Mutating a minibinder against a Leptospira four-helix bundle copper-binding protein

Target sequence: MLTRKELLTQSAAVLAFASAGSLFAKDASGHKHPESSKKTEKETPKKGNRKALEAASKCILNAEICLAHCEENLSTGDTMLADCMKTVKDTLALCKAFVSLGASNSVYAKDVAALCIKACEACEKECRVHESHHEICKNCADSCKECIAELKKVA

Starting binder: GPFPAPNVNPNEFSADELAQLRAAADALEAILRNGPFAPDDPAGRELYDYFRDFLLFLREFLARADQ

Structure prediction before any mutation:
């Protein structure tokens, strides 16, 4: 059951997710469907990259929700989630980079995947500490674990 | 996961807060249209379902707010 605060938190997380680079939406240039949404993007990722991109995207979403949750707790003086928040910020930066570079088949995608694995391992460990009392942290840890498994296949 | 039926009153939200919810609905629509996942792909199913369910919830909630 969603409270008013939870609804605003999740909407903020979705907006942060959507604004992270140009993953799913065009910038202000006006390119919407004909040029950037071409049918070919489902054929742009190479073998195995599709699953890794989807796992990283799910990890980004859960990490944005987790970051918003950590910030809310810190804003009320509860510092228990500070270490989790630090690892979540690293995971967001690297997973967003991987989705962008992997979707374009960049020569750097494998190296960023390797860094993203390390960030996800730290993030899973720190978020797992809080899983019994913070379901959002459990969901973030679970998505990091899934993301690690898929990134290892392409790194 | 699926979002529950709305149990919050739109009248408790400021104009700025409602504007944030409208922006989130627009972003969700773009994500569903342009994202790298399909609803029938097991790897993307949970993520697509979350975005779809949240968009459907926001559309219904905002329609009530416009009454």
């Amino acid at each position: 059951m969603l409270t008013r605060k939870e609804l605003l938190t999740q909407s903020a997380a979705v907006l942060a997710f959507a604004s992270a680079g140009s993953l799913f939406a065009k910038d202000a240039s006006g390119h919407k469907h004909p040029e950037s949404s071409k049918k070919t993007e489902k054929e742009t990722p190479k073998k195995g990259n599709r699953k890794a991109l989807e796992a990283a995207s799910k990890c980004i979403l859960n990490a944005e929700i987790c970051l918003a949750h950590c910030e809310e707790n810190l804003s009320t003086g509860d510092t228990m989630l500070a270490d989790c928040m630090k690892t979540v910020k690293d995971t967001l930066a690297l997973c967003k980079a991987f989705v962008s570079l992997g979707a374009s088949n960049s020569v750097y995608a494998k190296d960023v995947a390797a860094l993203c694995i390390k960030a996800c391992e730290a993030c899973e460990k720190e978020c797992r500490v809080h899983e019994s009392h913070h379901e959002i942290c459990k969901n973030c840890a679970d998505s990091c674990k899934e993301c690690i498994a898929e990134l290892k296949k392409v790194a | 996961g699926p979002f529950p039926a709305p149990n919050v009153n739109p009248n408790e939200f400021s104009a700025d807060e409602l504007a944030q919810l409208r922006a989130a609905a627009d972003a969700l629509e773009a994500i569903l249209r342009n994202g790298p996942f399909a609803p029938d792909d097991p790897a993307g199913r949970e993520l697509y379902d979350y975005f779809r369910d949240f968009l459907l919830f926001l559309r219904e909630f905002l329609a009530r707010a416009d009454q």

All structures, and all judgements of stronger or weaker binding, are computed rather than measured.

Trial 1. Problem: True or false: with N7H and L28M, the binder is predicted to bind less well than the template, initially the starting design. Solution: False; predicted binding improves. In the binder's opening loop, Asn7 only grazes target Met1 and Leu2, whereas His7 rests against Met1. In helix 1, Met28 keeps Leu28's contact with target Val14, which binder Phe51 now also reaches. Closer packing may explain the gain, though neither mutation is tested alone. Both enter the template.

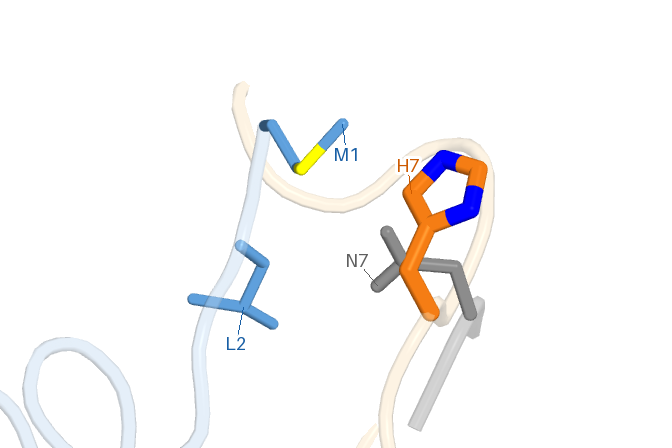
N7H beside target Met1 and Leu2, with the old side chain gray, the new one orange and target residues blue. These views use one predicted model apiece and draw its polar contacts as dashes; the description keeps to bonds found in a majority of the models.

Trial 2. Problem: Does the A5L, E12D, G44M variant still hold onto the target as well as before? Solution: No, its predicted hold is far weaker, and the template stays. In the template's loop, Ala5 has no steady partner and Glu12 makes a backbone hydrogen bond to target Arg4; Gly44 in helix 2 brushes target Glu54. The variant cannot be placed reliably, so crowding by Met44 is only a guess.

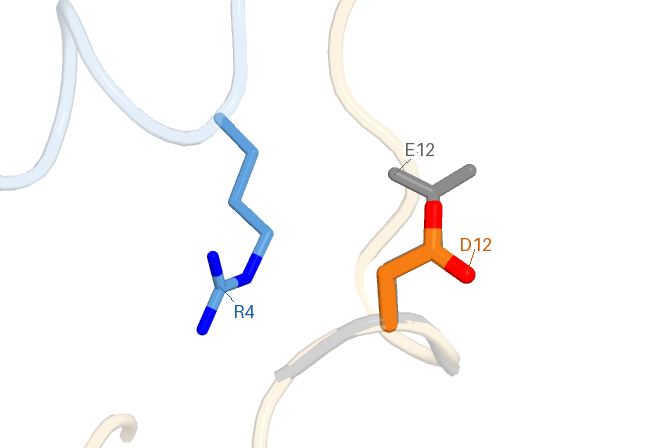
E12D near target Arg4, with the variant laid onto the template's pose.

Trial 3. Problem: Do I31M and F54M strengthen the binder's hold? Solution: No, modelled binding gets much weaker, with no dependable arrangement of the complex. The template keeps Ile31 in helix 1, against target Phe17 and Phe24, and Phe54 in helix 2, against target Leu7, Gln10, Ser11 and Val14. Flexible methionine may fill that second patch less well than a broad ring, but the two effects are not separated.

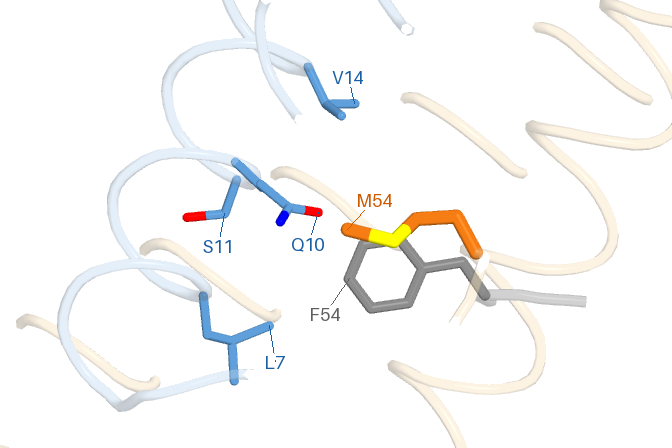
F54M among target Leu7, Gln10, Ser11 and Val14.

Trial 4. Problem: True or false: with A24V and F51W, the binder no longer matches the template's predicted binding. Solution: True, by a wide margin, and both are dropped. Ala24 in helix 1 fits against target Ser11 and Leu15, while Phe51 in helix 2 meets target Val14, Phe17 and Leu61. Either larger replacement could overfill its site, although no trustworthy model shows the new contacts.

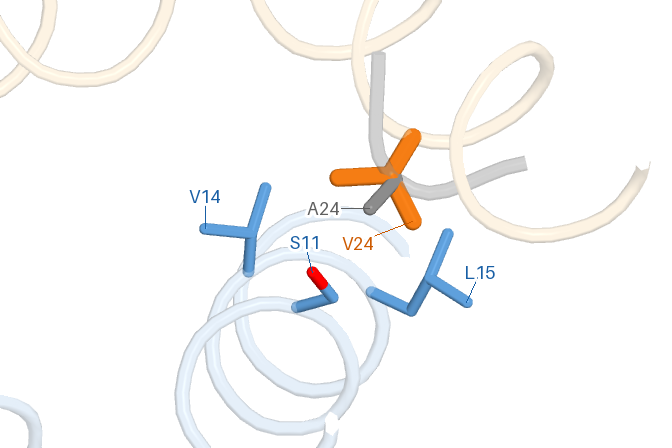
A24V beside target Ser11, Val14 and Leu15.

Trial 5. Problem: Does the L21A, A23S, F54R variant hold on as well as the template? Solution: No, it is expected to hold far less well and is discarded. In helix 1, Leu21 covers target Leu7 and Leu8, and Ala23 touches target Leu15. The new contacts are uncertain, but shortening Leu21 removes nonpolar surface, serine adds polarity, and Arg54 would bring a charge to the largely hydrophobic site of Phe54.

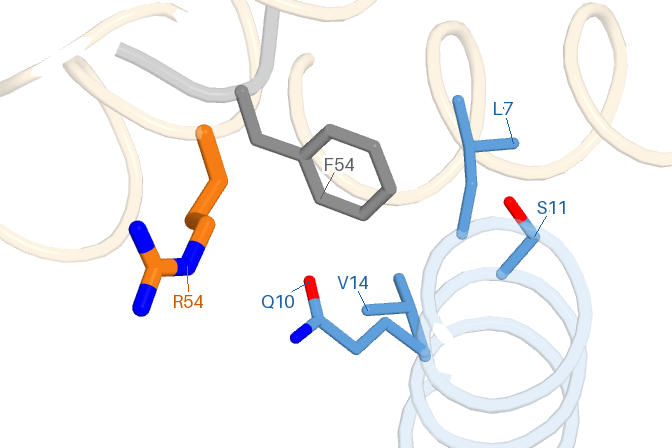
F54R among target Leu7, Gln10, Ser11 and Val14.

Trial 6. Problem: Do Q20L and E29L, both in helix 1, tighten the binder's grip? Solution: No, computed binding falls sharply, no clear pose emerges, and the template stands. Gln20 hydrogen-bonds to target Ser11 and the backbone of target Leu8, whereas Glu29 has no lasting contact. Leucine's side chain cannot make those bonds, so Q20L is the likelier cause.

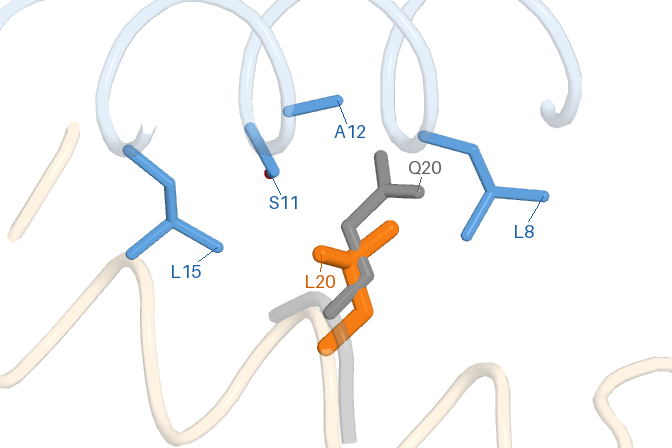
Q20L beside target Leu8, Ser11, Ala12 and Leu15.

Trial 7. Problem: True or false: with F3I and A43G, predicted binding falls below the template's. Solution: True, far below, so neither is kept. Loop residue Phe3 lies against target Leu2 and Gln10, and Ala43 in helix 2 against target Glu54 and Lys58. The variant's placement is unresolved. Both mutations shrink a contacting side chain, and glycine may also loosen the helix.

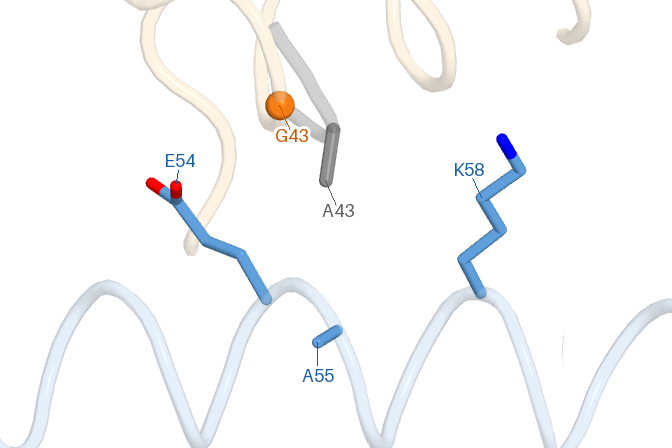
A43G near target Glu54, Ala55 and Lys58.

Trial 8. Problem: Does the F13M, A24G, F61L variant keep the template's hold? Solution: No, its modelled hold is much poorer, and it is set aside. Loop residue Phe13 contacts target Arg4, Leu7 and Leu8, and Phe61 in helix 2 also meets Leu7. Losing both rings, plus the Ala24 methyl facing target Ser11 and Leu15, plausibly thins the packing, though no reliable structure confirms this.

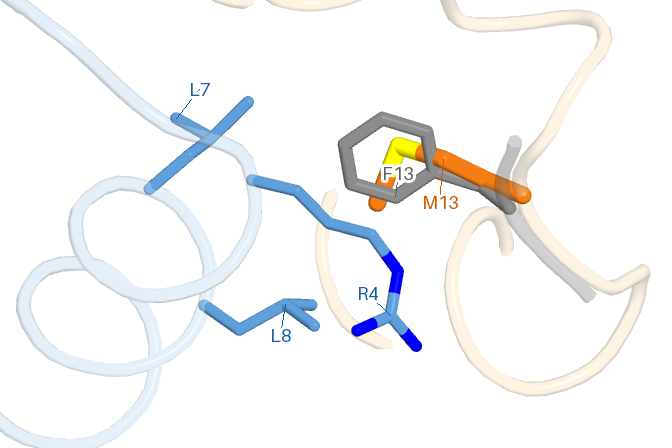
F13M near target Arg4, Leu7 and Leu8, overlaid on the template's pose.

Trial 9. Problem: Do A24M and F57H strengthen binding? Solution: No, it is predicted to weaken greatly, leaving the new contacts unknown and the template unchanged. Methionine may be too long for Ala24's place against target Ser11 and Leu15. In helix 2, histidine may be too polar to replace Phe57 against target Leu2 and Leu7.

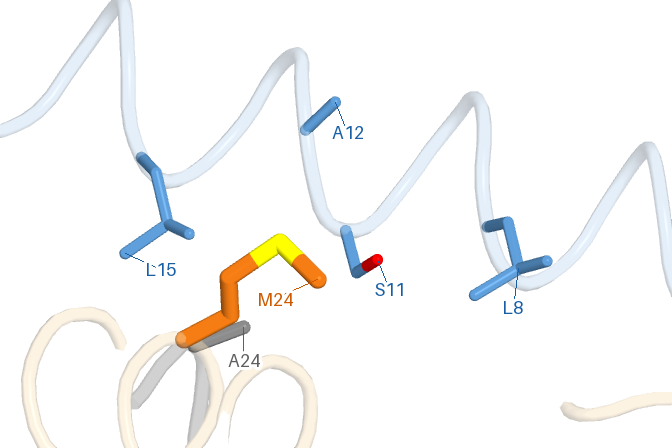
A24M near target Leu8, Ser11, Ala12 and Leu15, overlaid on the template's pose.

Trial 10. Problem: True or false: with the loop mutations F13W and G35I, the binder no longer binds as well. Solution: True; computed binding is far poorer, and neither is retained. Tryptophan may not fit where Phe13 meets target Arg4, Leu7 and Leu8. Gly35 only skims target Phe24, but isoleucine could restrict its loop. Without a credible pose, both explanations remain open.

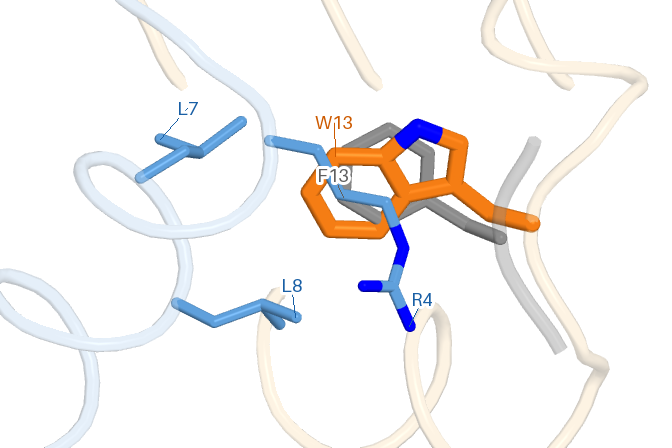
F13W near target Arg4, Leu7 and Leu8, overlaid on the template's pose.

Trial 11. Problem: Does the V8L, I31M variant still hold on as well as before? Solution: Yes, and it is predicted to hold even better. Loop residue Val8 touches only target Thr3, while the longer Leu8 also reaches Arg4 and Leu7. Met31 keeps Ile31's contacts with target Phe17 and Phe24 and adds Ala18. The added packing apparently outweighs losses elsewhere, including backbone hydrogen bonds to target Arg4 and Glu54. Both mutations join the template, and the tolerance of I31M points to F54M as the trouble in trial 3.

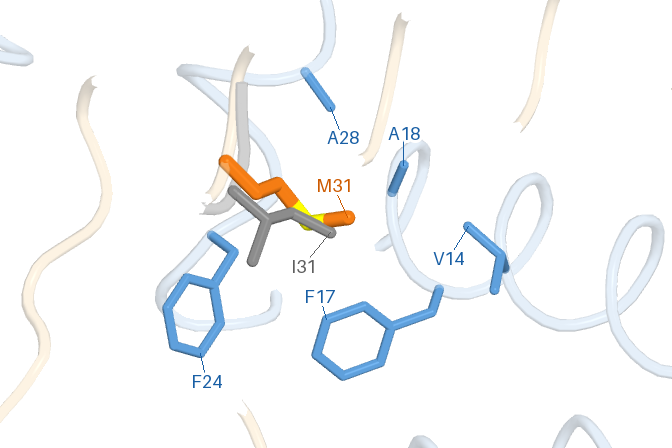
I31M among target Val14, Phe17, Ala18, Phe24 and Ala28.

Trial 12. Problem: Do the loop mutations P2L, L8F and E12D strengthen the binder's hold? Solution: Yes, modelled binding strengthens. Phe8 retains the leucine's contacts with target Thr3, Arg4 and Leu7 and extends to target Leu2. Asp12 makes a backbone hydrogen bond to target Arg4, which Glu12 only grazes in the template. Binder position 2 has no steady contact before or after, so the other two mutations probably matter more. All three enter the template.

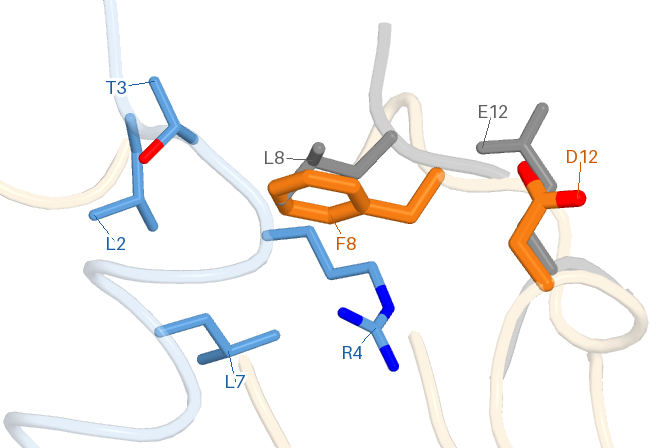
L8F and E12D beside target Leu2, Thr3, Arg4 and Leu7.

Trial 13. Problem: True or false: with F8L and Q20L, the binder is expected to bind less well than the template. Solution: True, much less well, with no settled pose, and both are rejected. The variant loses the ring spanning target Leu2, Thr3, Arg4 and Leu7, and the amide bonded to target Leu8 and Ser11. Since leucine serves at binder position 8 in trial 11, suspicion falls mainly on Q20L.

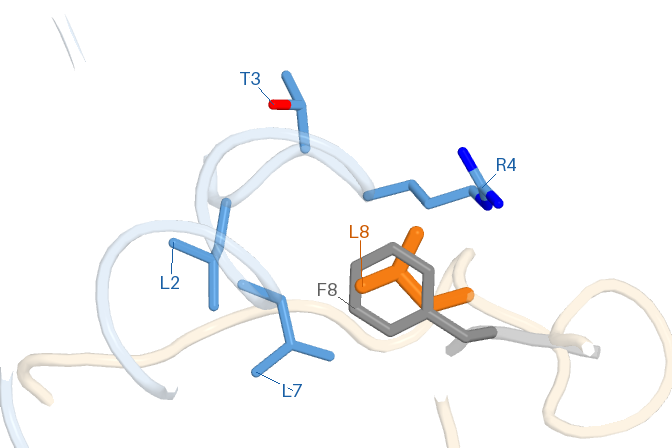
F8L beside target Leu2, Thr3, Arg4 and Leu7.

Trial 14. Problem: Does the F8L, G44M, F54M variant hold on as well as the template? Solution: No, its computed hold is far weaker, and the template stays. Binder Phe8 and Phe54 both touch target Leu7, so replacing them may leave it poorly covered, while Met44 adds bulk near target Glu54. The modelled complex is too uncertain to divide the blame.

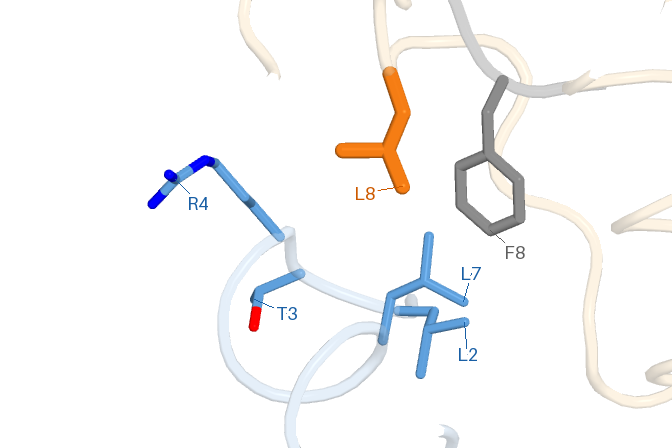
F8L with target Leu2, Thr3, Arg4 and Leu7.

Trial 15. Problem: Do N11A, Q20L and F57A improve the binder's grip? Solution: No, predicted binding drops steeply, and none is adopted. Loop residue Asn11 has no stable target contact. Although the variant's position is unclear, the likelier costs are Gln20's hydrogen bonds and Phe57's packing against target Leu2 and Leu7, which a methyl group could hardly replace.

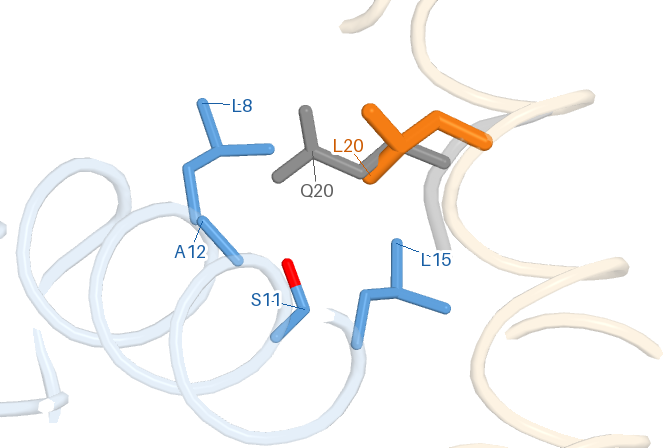
Q20L near target Leu8, Ser11, Ala12 and Leu15, overlaid on the template's pose.

Trial 16. Problem: True or false: with A5L and Q20L, the binder no longer equals the template. Solution: True; it is predicted to bind far less well, has no convincing placement and is dropped. Ala5 makes no steady contact in this template, so losing Gln20's bonds to target Leu8 and Ser11 is the simpler explanation, though A5L may contribute.

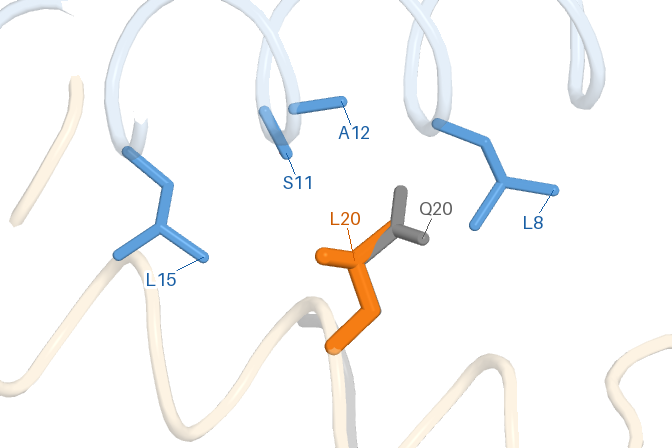
Q20L with target Leu8, Ser11, Ala12 and Leu15.

Trial 17. Problem: Do L2P, Q20L and L56R strengthen the hold on the target? Solution: No, modelled binding gets far weaker, and the template stands. Binder positions 2, in the loop, and 56, in helix 2, lack steady contacts before and after. Leu20 lies against target Ala12 and Leu15, but Gln20's hydrogen bonds are gone, and binder Ala24 loses touch with Leu15. The new nonpolar contact seems not to repay those losses.

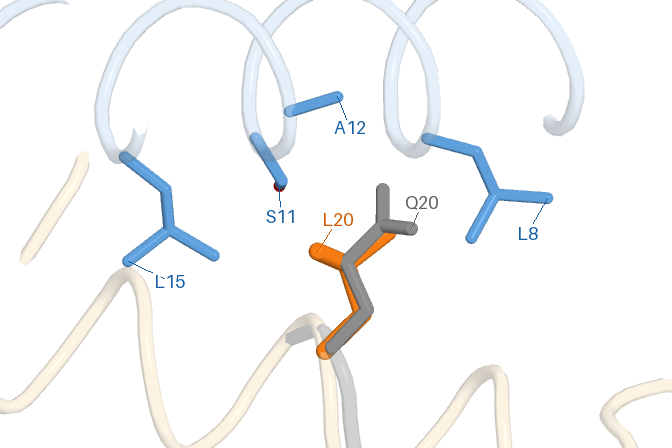
Q20L among target Leu8, Ser11, Ala12 and Leu15.

The best design comes from trial 12 and is predicted to bind far better than the start, with a confidently modelled interface. It carries P2L, N7H, V8F, E12D, L28M and I31M.

Final binder: GLFPAPHFNPNDFSADELAQLRAAADAMEAMLRNGPFAPDDPAGRELYDYFRDFLLFLREFLARADQ

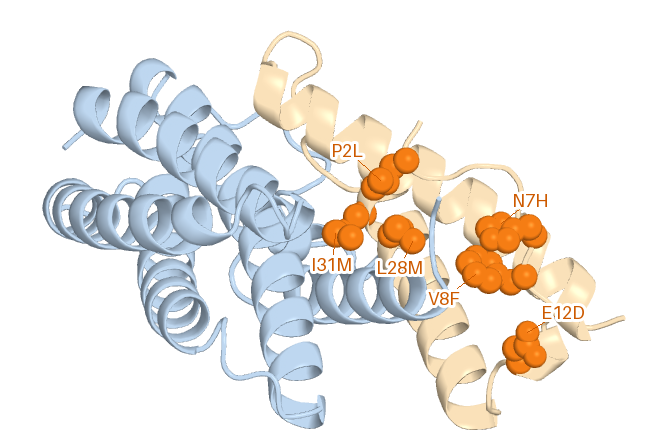
The final complex, with the target pale blue, the binder pale orange and side chains that differ from the start as orange spheres.

The predictions favor broad hydrophobic cover of target Leu2, Leu7 and Leu8, shared among binder Phe3, Phe8, Phe13, Leu21, Phe54 and Phe57. Further along, they favor nonpolar side chains such as binder Met28, Met31 and Phe51 around target Val14, Phe17 and Ala18. Between these patches, they prefer a hydrogen-bonding glutamine at binder position 20 and a small alanine at 24. The final model also pairs binder Glu17, Asp41 and Glu46 with target Arg4, Lys51 and Lys58, respectively, although no trial tests these salt bridges.

Because mutations always come in groups, lessons about single positions are inferences. With that limit, the predictions argue against leucine at binder position 20, larger or smaller residues at 24, methionine at 44, and replacing the interface phenylalanines with smaller, polar or bulkier side chains.